# Mutating a minibinder against a DUF2917 domain-containing protein

The target is a DUF2917 domain-containing protein from Actinomycetes.

Target sequence: MTAQLVQKRQGSFVFGAAALRTGWTWRRAQIRVGERIWAVEPTGRHRIGVTAHAGNSPAVRLHPQQSHVPGPGGPVSWRCWHRGAELTRDDGRIRLEISAFARGPVRVDVTGDWPDLDLVVLTAVFALMTRRRHRTLIIAAIAAATR

Starting binder sequence: MNIRTPAELQDYLVEHEGNFSPAFARVLLDFDRDEGEELDRLQESGDPADAREADRIFRALLRKLERQ

Predicted structure:
């Protein structure tokens, strides 16, 4: 399945039955699916990981060293690069690619069956966008230091 | 500069990220450190008064950036 996700306003994406909402800094977000709300936060140095949780346990964790998604407990691998990210397991893949333009669409390609797909995809979108925001700040820090 | 909204500023930052002057970069960094979370809170609030305050804070950022 292939989809194009459009950011209608800063920090707002919709995918399937789920909606992502965040602020200017991309430091945290909420994903709403029906009546359920997940808090989404970056983790680790340089926002290398992201969790989506309700209550005390993460429902989604995307991290290069250890990742978790809802459903059967097989191995899941997450990696992220400049304009894309990929979540992989034996029987499926979720791949995201962002436009060079900040307001451009996010392309999402999904193979296999993923429980709570809407939540997983939007968590991955946040992971990409929060990392892009962080990279802009690092570039600004380098520029500021060049006095 | 024809930037009026946070989304437009984000587009500008992504487009020009290799060309930030030191002064421009410093204003951006200071704002993110000092005002970013408050702006997020106001934008997420849903209250019209908070939306007006968010706009005021954002426009002040734009004025600082334009002076660089």
């Amino acid at each position: 399945m292939t989809a194009q996700l459009v950011q209608k306003r800063q920090g707002s994406f919709v995918f399937g039955a789920a909606a992502l909402r965040t602020g200017w800094t991309w430091r945290r977000a909420q994903i709403r699916v029906g009546e359920r709300i997940w808090a989404v936060e970056p983790t680790g140095r340089h926002r290398i990981g992201v969790t989506a949780h309700a209550g005390n346990s993460p429902a989604v964790r995307l991290h290069p060293q250890q990742s978790h998604v809802p459903g059967p407990g097989g191995p899941v691998s997450w990696r992220c690069w400049h304009r894309g990210a990929e979540l992989t397991r034996d029987d499926g893949r979720i791949r995201l690619e962002i436009s060079a333009f900040a307001r451009g669409p996010v392309r999402v390609d999904v193979t296999g069956d993923w429980p709570d797909l809407d939540l997983v995809v939007l968590t991955a979108v946040f992971a990409l966008m929060t990392r892009r925001r962080h990279r802009t700040l690092i570039i600004a820090a380098i520029a500021a230091a060049t006095r | 500069m024809n930037i009026r909204t946070p989304a437009e500023l984000q587009d500008y930052l992504v487009e020009h990220e290799g060309n930030f002057s030191p002064a421009f970069a410093r204003v951006l960094l200071d704002f993110d450190r000092d005002e970013g979370e408050e702006l997020d809170r106001l934008q997420e609030s849903g209250d019209p008064a908070d939306a007006r305050e968010a706009d005021r804070i954002f426009r002040a950022l734009l004025r600082k950036l334009e002076r660089q």

Nothing here is measured in a lab: the structures and the effect of each mutation are all computed predictions.

## Trial 1: D32L

D32L, in the binder's second helix, is predicted to be strongly deleterious. In the starting design, Asp32 makes a salt bridge and a backbone hydrogen bond with target Arg27 and rests against target Leu137. The mutant cannot be placed reliably on the target. Leucine has no charge to offer the arginine, so the lost ion pair is the likely cause. The starting design remains the current lead.

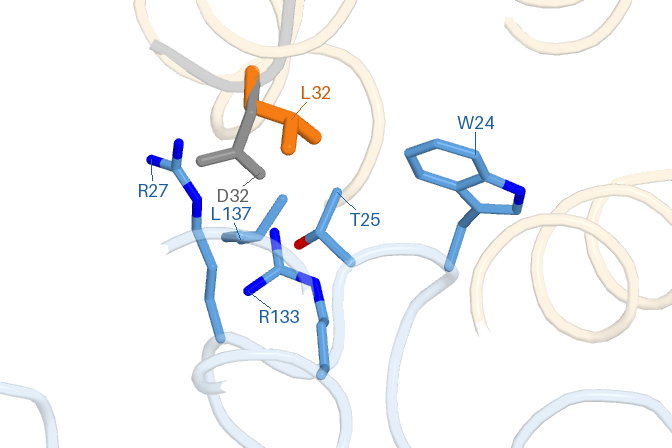
D32L near target Arg27, Arg133 and Leu137, with the old side chain in gray, the new one in orange and target residues in blue. Each close-up shows one of several predicted models, with close polar atoms joined by dashes; only those that persist from model to model count as bonds in the text.

## Trial 2: A25D, R26Q, E37D

With A25D, R26Q and E37D, all in helix 2, predicted binding is sharply reduced. Binder Ala25 sits against target Ala140, Ala143 and Ala144, binder Arg26 just grazes Ala144, and binder Glu37 pairs with target Arg27. No dependable complex emerges. A carboxylate pressed onto three alanines looks costly, although shortening the acid at position 37 could also contribute.

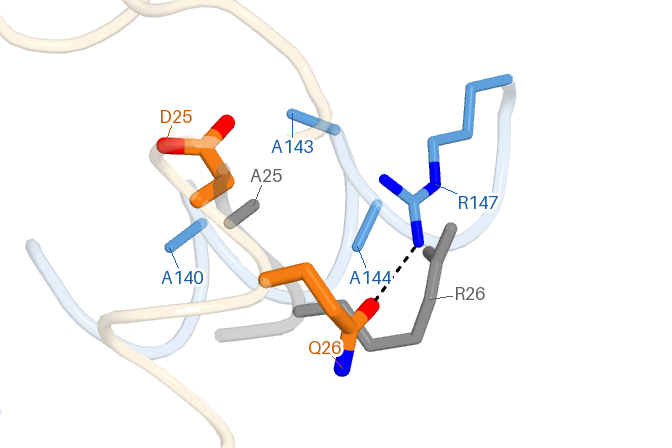
A25D and R26Q beside target Ala140, Ala143 and Ala144.

## Trial 3: F31K, R33V, D40F

The predicted effect of combining F31K, R33V and D40F in helix 2 is strongly negative. Binder Phe31 lies against target Trp24, while binder Asp40 hydrogen-bonds to the backbone of target Trp24 and Thr25 and to the Thr25 side chain. Binder Arg33 has no lasting contact. The variant's position is uncertain, but it gives up both an aromatic ring and a hydrogen-bond acceptor at one target loop, and either loss could matter.

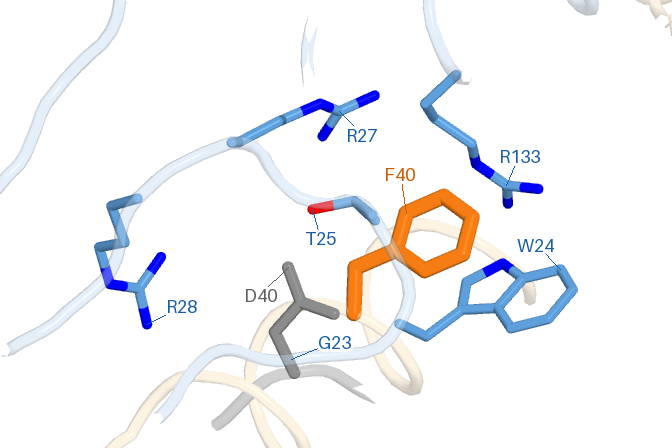
D40F, overlaid on the earlier design's pose, near target Gly23, Trp24 and Thr25.

## Trial 4: L9I

L9I, in helix 1, is predicted to be neutral. Isoleucine touches target Trp24 as leucine does, though binder Pro6 loses its contact with that ring. Either aliphatic shape seems to serve here, and the mutation is not carried forward.

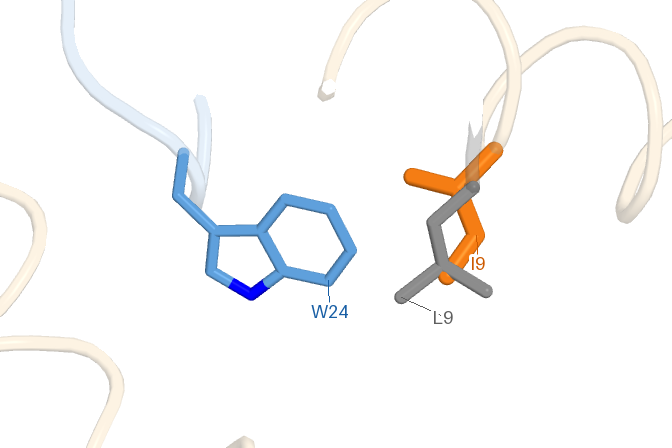
L9I next to target Trp24.

## Trial 5: L29D

The L29D variant is expected to be a much weaker binder. Leu29, in binder helix 2, covers Ala140 and Ala141 on the target's helix, and the aspartate version finds no convincing placement. Burying a carboxylate against methyl groups would strip away its water without supplying a partner, which probably explains the result.

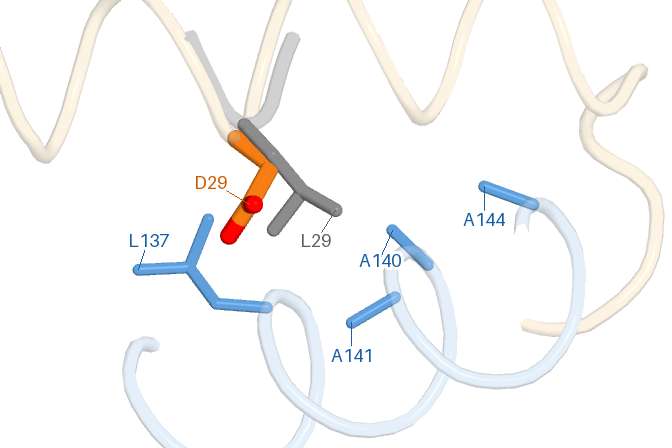
L29D facing target Leu137, Ala140 and Ala141.

## Trial 6: P22W

P22W, early in helix 2, is predicted to be severely damaging. Binder Pro22 only brushes target Ala143, Ala144 and Thr146, and the mutant has no trustworthy bound structure, so the contacts do not explain the loss. The indole may be too bulky, or proline may help set the start of the helix.

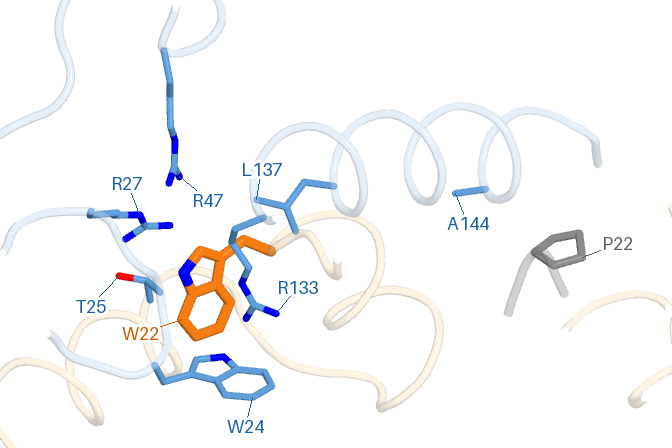
P22W, superimposed on the earlier design's pose, with target residues including Trp24, Leu137 and Ala144.

## Trial 7: V14M, P22W, D32Y

Making V14M, P22W and D32Y together greatly reduces predicted binding. Binder Val14 lies at the fringe of target Ala100 and Arg132, and Pro22 is similarly peripheral, whereas replacing binder Asp32 removes the charge that pairs with target Arg27. The new contacts cannot be read with confidence. P22W is already damaging alone, so this says little about the other two mutations.

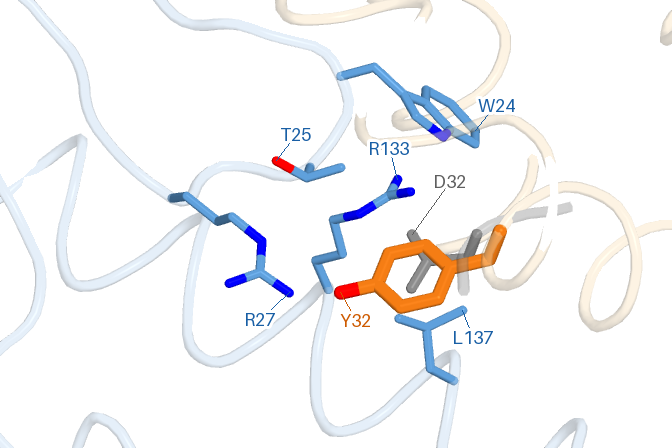
D32Y among target Trp24, Arg27, Arg133 and Leu137.

## Trial 8: V14E, E38R

V14E in helix 1, paired with E38R in helix 2, is predicted to be beneficial. Where valine hardly reaches, binder Glu14 lies against target Arg132 and forms a salt bridge. Position 38 makes no steady contact before or after, so the longer, acidic residue at 14 is the likelier contributor, though it is not tested alone. Nearby, binder Asp11 switches its salt bridge from target Arg103 to target Lys8. Both mutations enter the current lead.

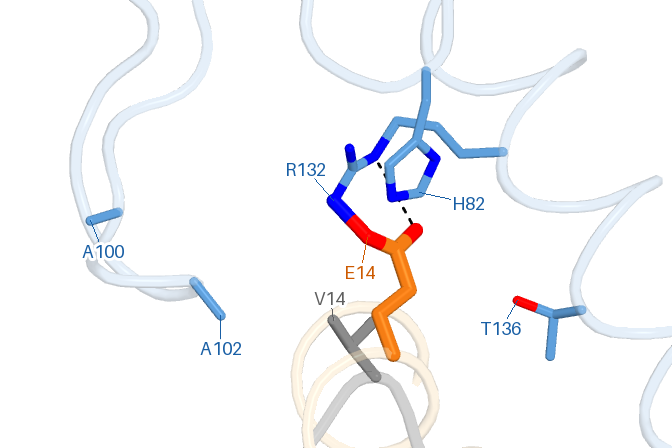
V14E with target Ala100, Ala102 and Arg132.

## Trial 9: E17I, F31K

For E17I with F31K, the predicted effect is strongly negative. Glu17, in the loop after binder helix 1, pairs with target Arg135 and touches target Ile139, while binder Phe31 contacts target Trp24. The variant settles into no reliable arrangement. F31K has now appeared in two large losses, suggesting that lysine is a poor substitute for the ring, but neither trial isolates it.

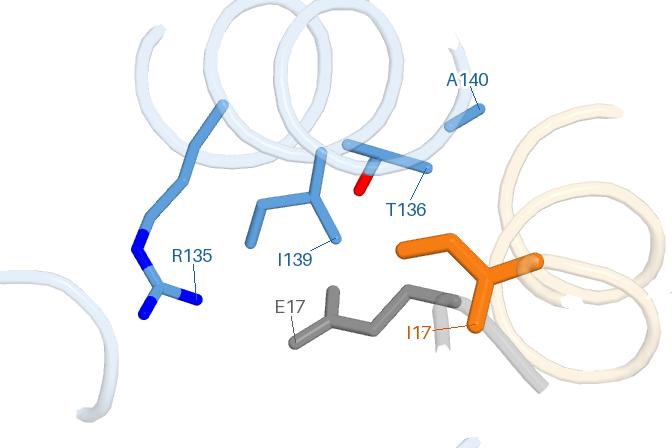
E17I alongside target Arg135, Thr136 and Ile139.

## Trial 10: D40N, Q43F

D40N and Q43F, late in helix 2, leave predicted binding essentially unchanged. Binder Asn40 keeps the hydrogen bond to the target's Trp24 backbone but drops those to Thr25. Binder Phe43 trades glutamine's bond to that backbone for contact with target Gly23. A charge at 40 thus appears dispensable in this pairing, though a new salt bridge from binder Asp11 to target Arg132 may compensate. Neither mutation is kept.

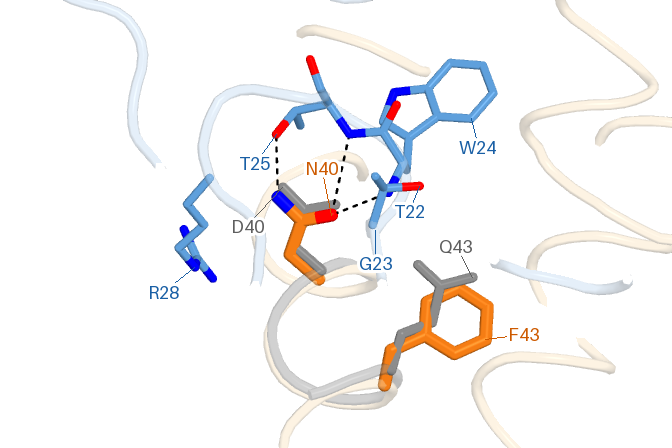
D40N and Q43F by target Gly23, Trp24 and Thr25.

## Trial 11: L28Y

L28Y, in helix 2, is predicted to be highly deleterious. Binder Leu28 is one of the nonpolar side chains around target Trp24, and with tyrosine there the complex is no longer well defined. The site plausibly lacks room for a longer, rigid ring or a partner for its hydroxyl.

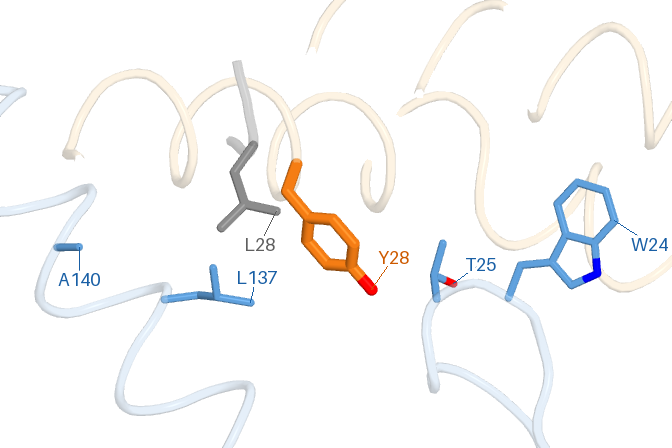
L28Y near target Trp24, Leu137 and Ala140.

## Trial 12: Q10N

With Q10N in helix 1, predicted binding is improved. Binder Gln10 engages the target's helix, hydrogen-bonding to Thr136 and the Arg132 backbone and leaning on Arg133. Asn10 instead bonds to target Arg133 and to both the side chain and backbone of target Trp24, while also nestling against it. The shorter amide seems better placed to link the target's loop and helix. Q10N joins the current lead.

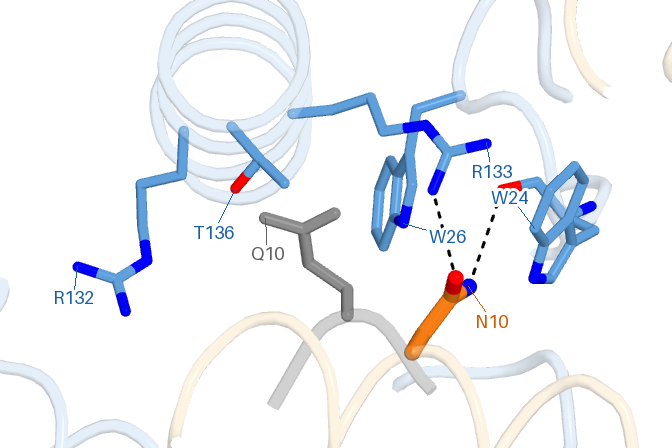
Q10N amid target Trp24, Arg132, Arg133 and Thr136.

## Trial 13: E15D, E17V, L61F

The combination of E15D, E17V and L61F is predicted to be advantageous. In helix 1, Asp15 retains contact with target Ala102 and adds a hydrogen bond to its backbone. In the binder loop, Val17 replaces a hydrogen bond to target Thr136 with packing and still touches target Ile139. From helix 3, Phe61 reaches target Trp24, where leucine has no steady contact. Any of these closer fits could account for the gain, which comes despite binder Asn10 losing its bond to the Trp24 backbone. All three pass into the current lead.

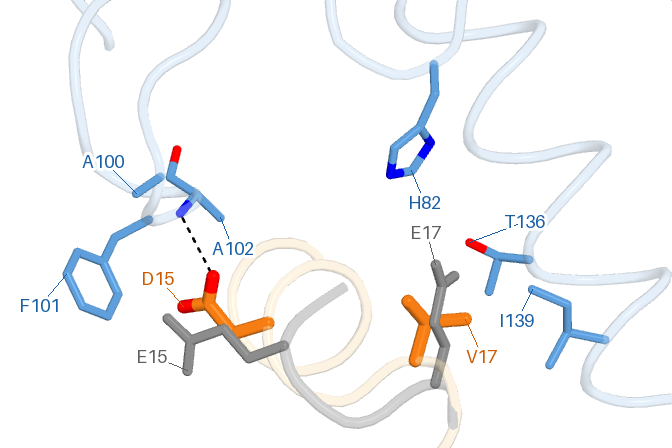
E17V and E15D with target Ala102, Thr136 and Ile139.

## Trial 14: G18Y, D40E

A design carrying G18Y in the loop and D40E in helix 2 is expected to be a weaker binder. Unlike glycine, binder Tyr18 engages the target, bonding to Arg135 and touching Ile139. Binder Glu40 keeps the bond to the target's Thr25 side chain but loses those to the Trp24 and Thr25 backbone, and binder Asn10 loses its bond to Trp24. The longer acid may overshoot the backbone, or the binder loop may need glycine's flexibility. The current lead stands.

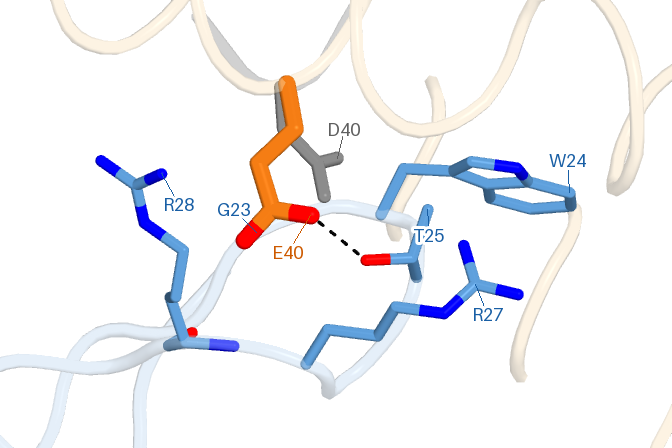
D40E beside target Gly23, Trp24 and Thr25.

## Trial 15: A7L, N10F

A7L and N10F, both in helix 1, have a negative predicted effect. Binder Leu7 reaches target Gly11, Ser12 and Phe13, where alanine only skims the surface. Binder Phe10 rests on target Arg133 but cannot make asparagine's hydrogen bonds to it and Trp24, and binder Asp32 loses its salt bridge to target Arg27. The added nonpolar contact apparently fails to repay these polar losses, and both mutations are dropped.

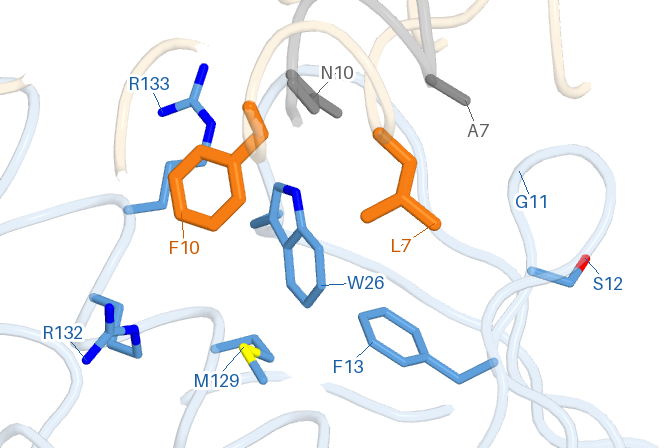
N10F and A7L with target Gly11, Ser12, Phe13 and Arg133.

## Trial 16: L29F, F31H, E37P

Together, L29F, F31H and E37P in helix 2 are predicted to be very damaging. Binder Phe29 keeps target Ala140 and Ala141 but loses Leu137, binder His31 still meets target Trp24, and binder Pro37 scarcely reaches target Arg27, against which glutamate lies. These shifts look modest for so large an effect. Proline may distort the helix, and the more polar histidine may suit the indole less well, but the contributions cannot be separated.

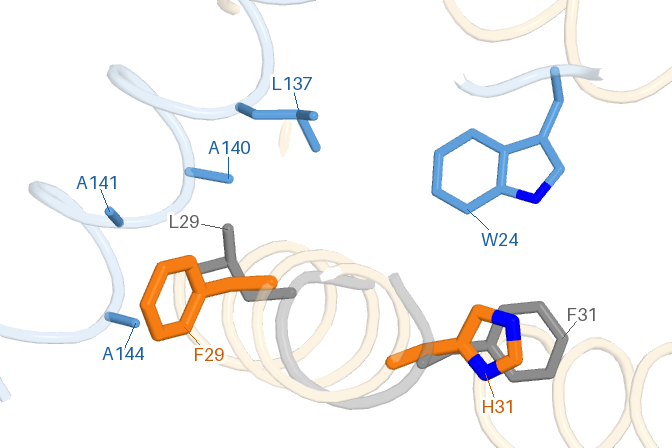
L29F and F31H near target Trp24, Leu137, Ala140 and Ala141.

## Trial 17: E14Y, D15K, D32Q

After E14Y, D15K and D32Q, predicted binding is greatly reduced. Three binder acids go at once: Glu14, paired with target Arg132; Asp15, bonded to the target's Ala102 backbone; and Asp32, paired with target Arg27. No credible placement remains. Removing them and adding a lysine probably spoils the charge match with this arginine-rich surface, and the current lead is retained.

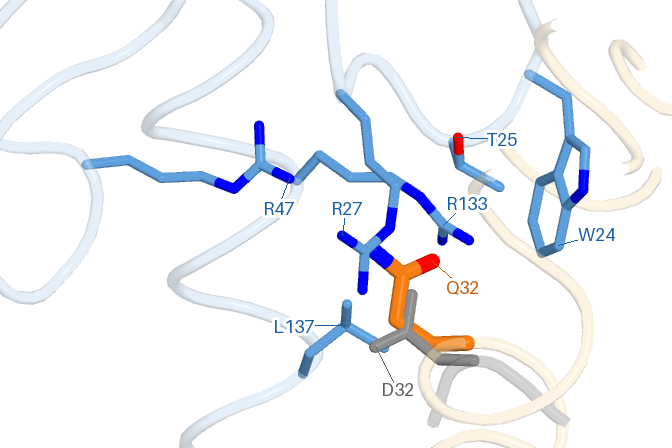
D32Q close to target Arg27, Arg133 and Leu137.

## The final design

The best design overall comes from trial 13. It carries Q10N, V14E, E15D, E17V, E38R and L61F, and is expected to be a much stronger binder than the starting design.

Final binder sequence: MNIRTPAELNDYLEDHVGNFSPAFARVLLDFDRDEGERLDRLQESGDPADAREADRIFRAFLRKLERQ

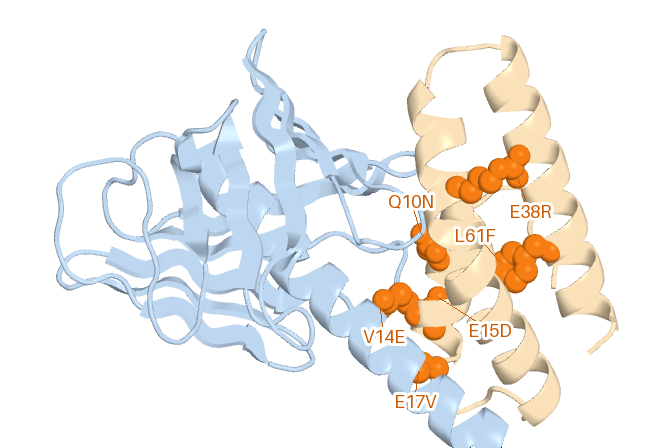
The whole final complex, with the target in pale blue, the binder in pale orange and side chains that differ from the start as orange spheres.

## What this target wants from a binder

The predictions favor a nonpolar cradle for target Trp24, built from binder Pro6, Leu9, Leu28, Phe31, Leu39 and Phe61. Isoleucine is tolerated at 9, but tyrosine at 28 is not. Short polar side chains complete the site: asparagine at 10, the only gain traced to a single mutation, and aspartate or perhaps asparagine at 40 to bond to the target's backbone.

Along the target's helix from Thr136 to Ala144, they favor nonpolar binder residues: Val17, Phe20, Ala25 and Leu29. Around these, binder Asp11, Glu14, Asp32 and Glu44 pair with target Lys8, Arg132, Arg27 and Arg28 respectively, while binder Asp15 bonds to the target's Ala102 backbone.

Besides tyrosine at 28, the clearest things to avoid in the binder are leucine in place of Asp32, an acid at 29 and tryptophan in place of Pro22. Lysine at 31, aspartate at 25 and proline at 37 also look unfavorable, though they appear only in combinations. Extra contacts at the rim bring no predicted gain when the hydrogen bonds around target Trp24 are lost at the same time.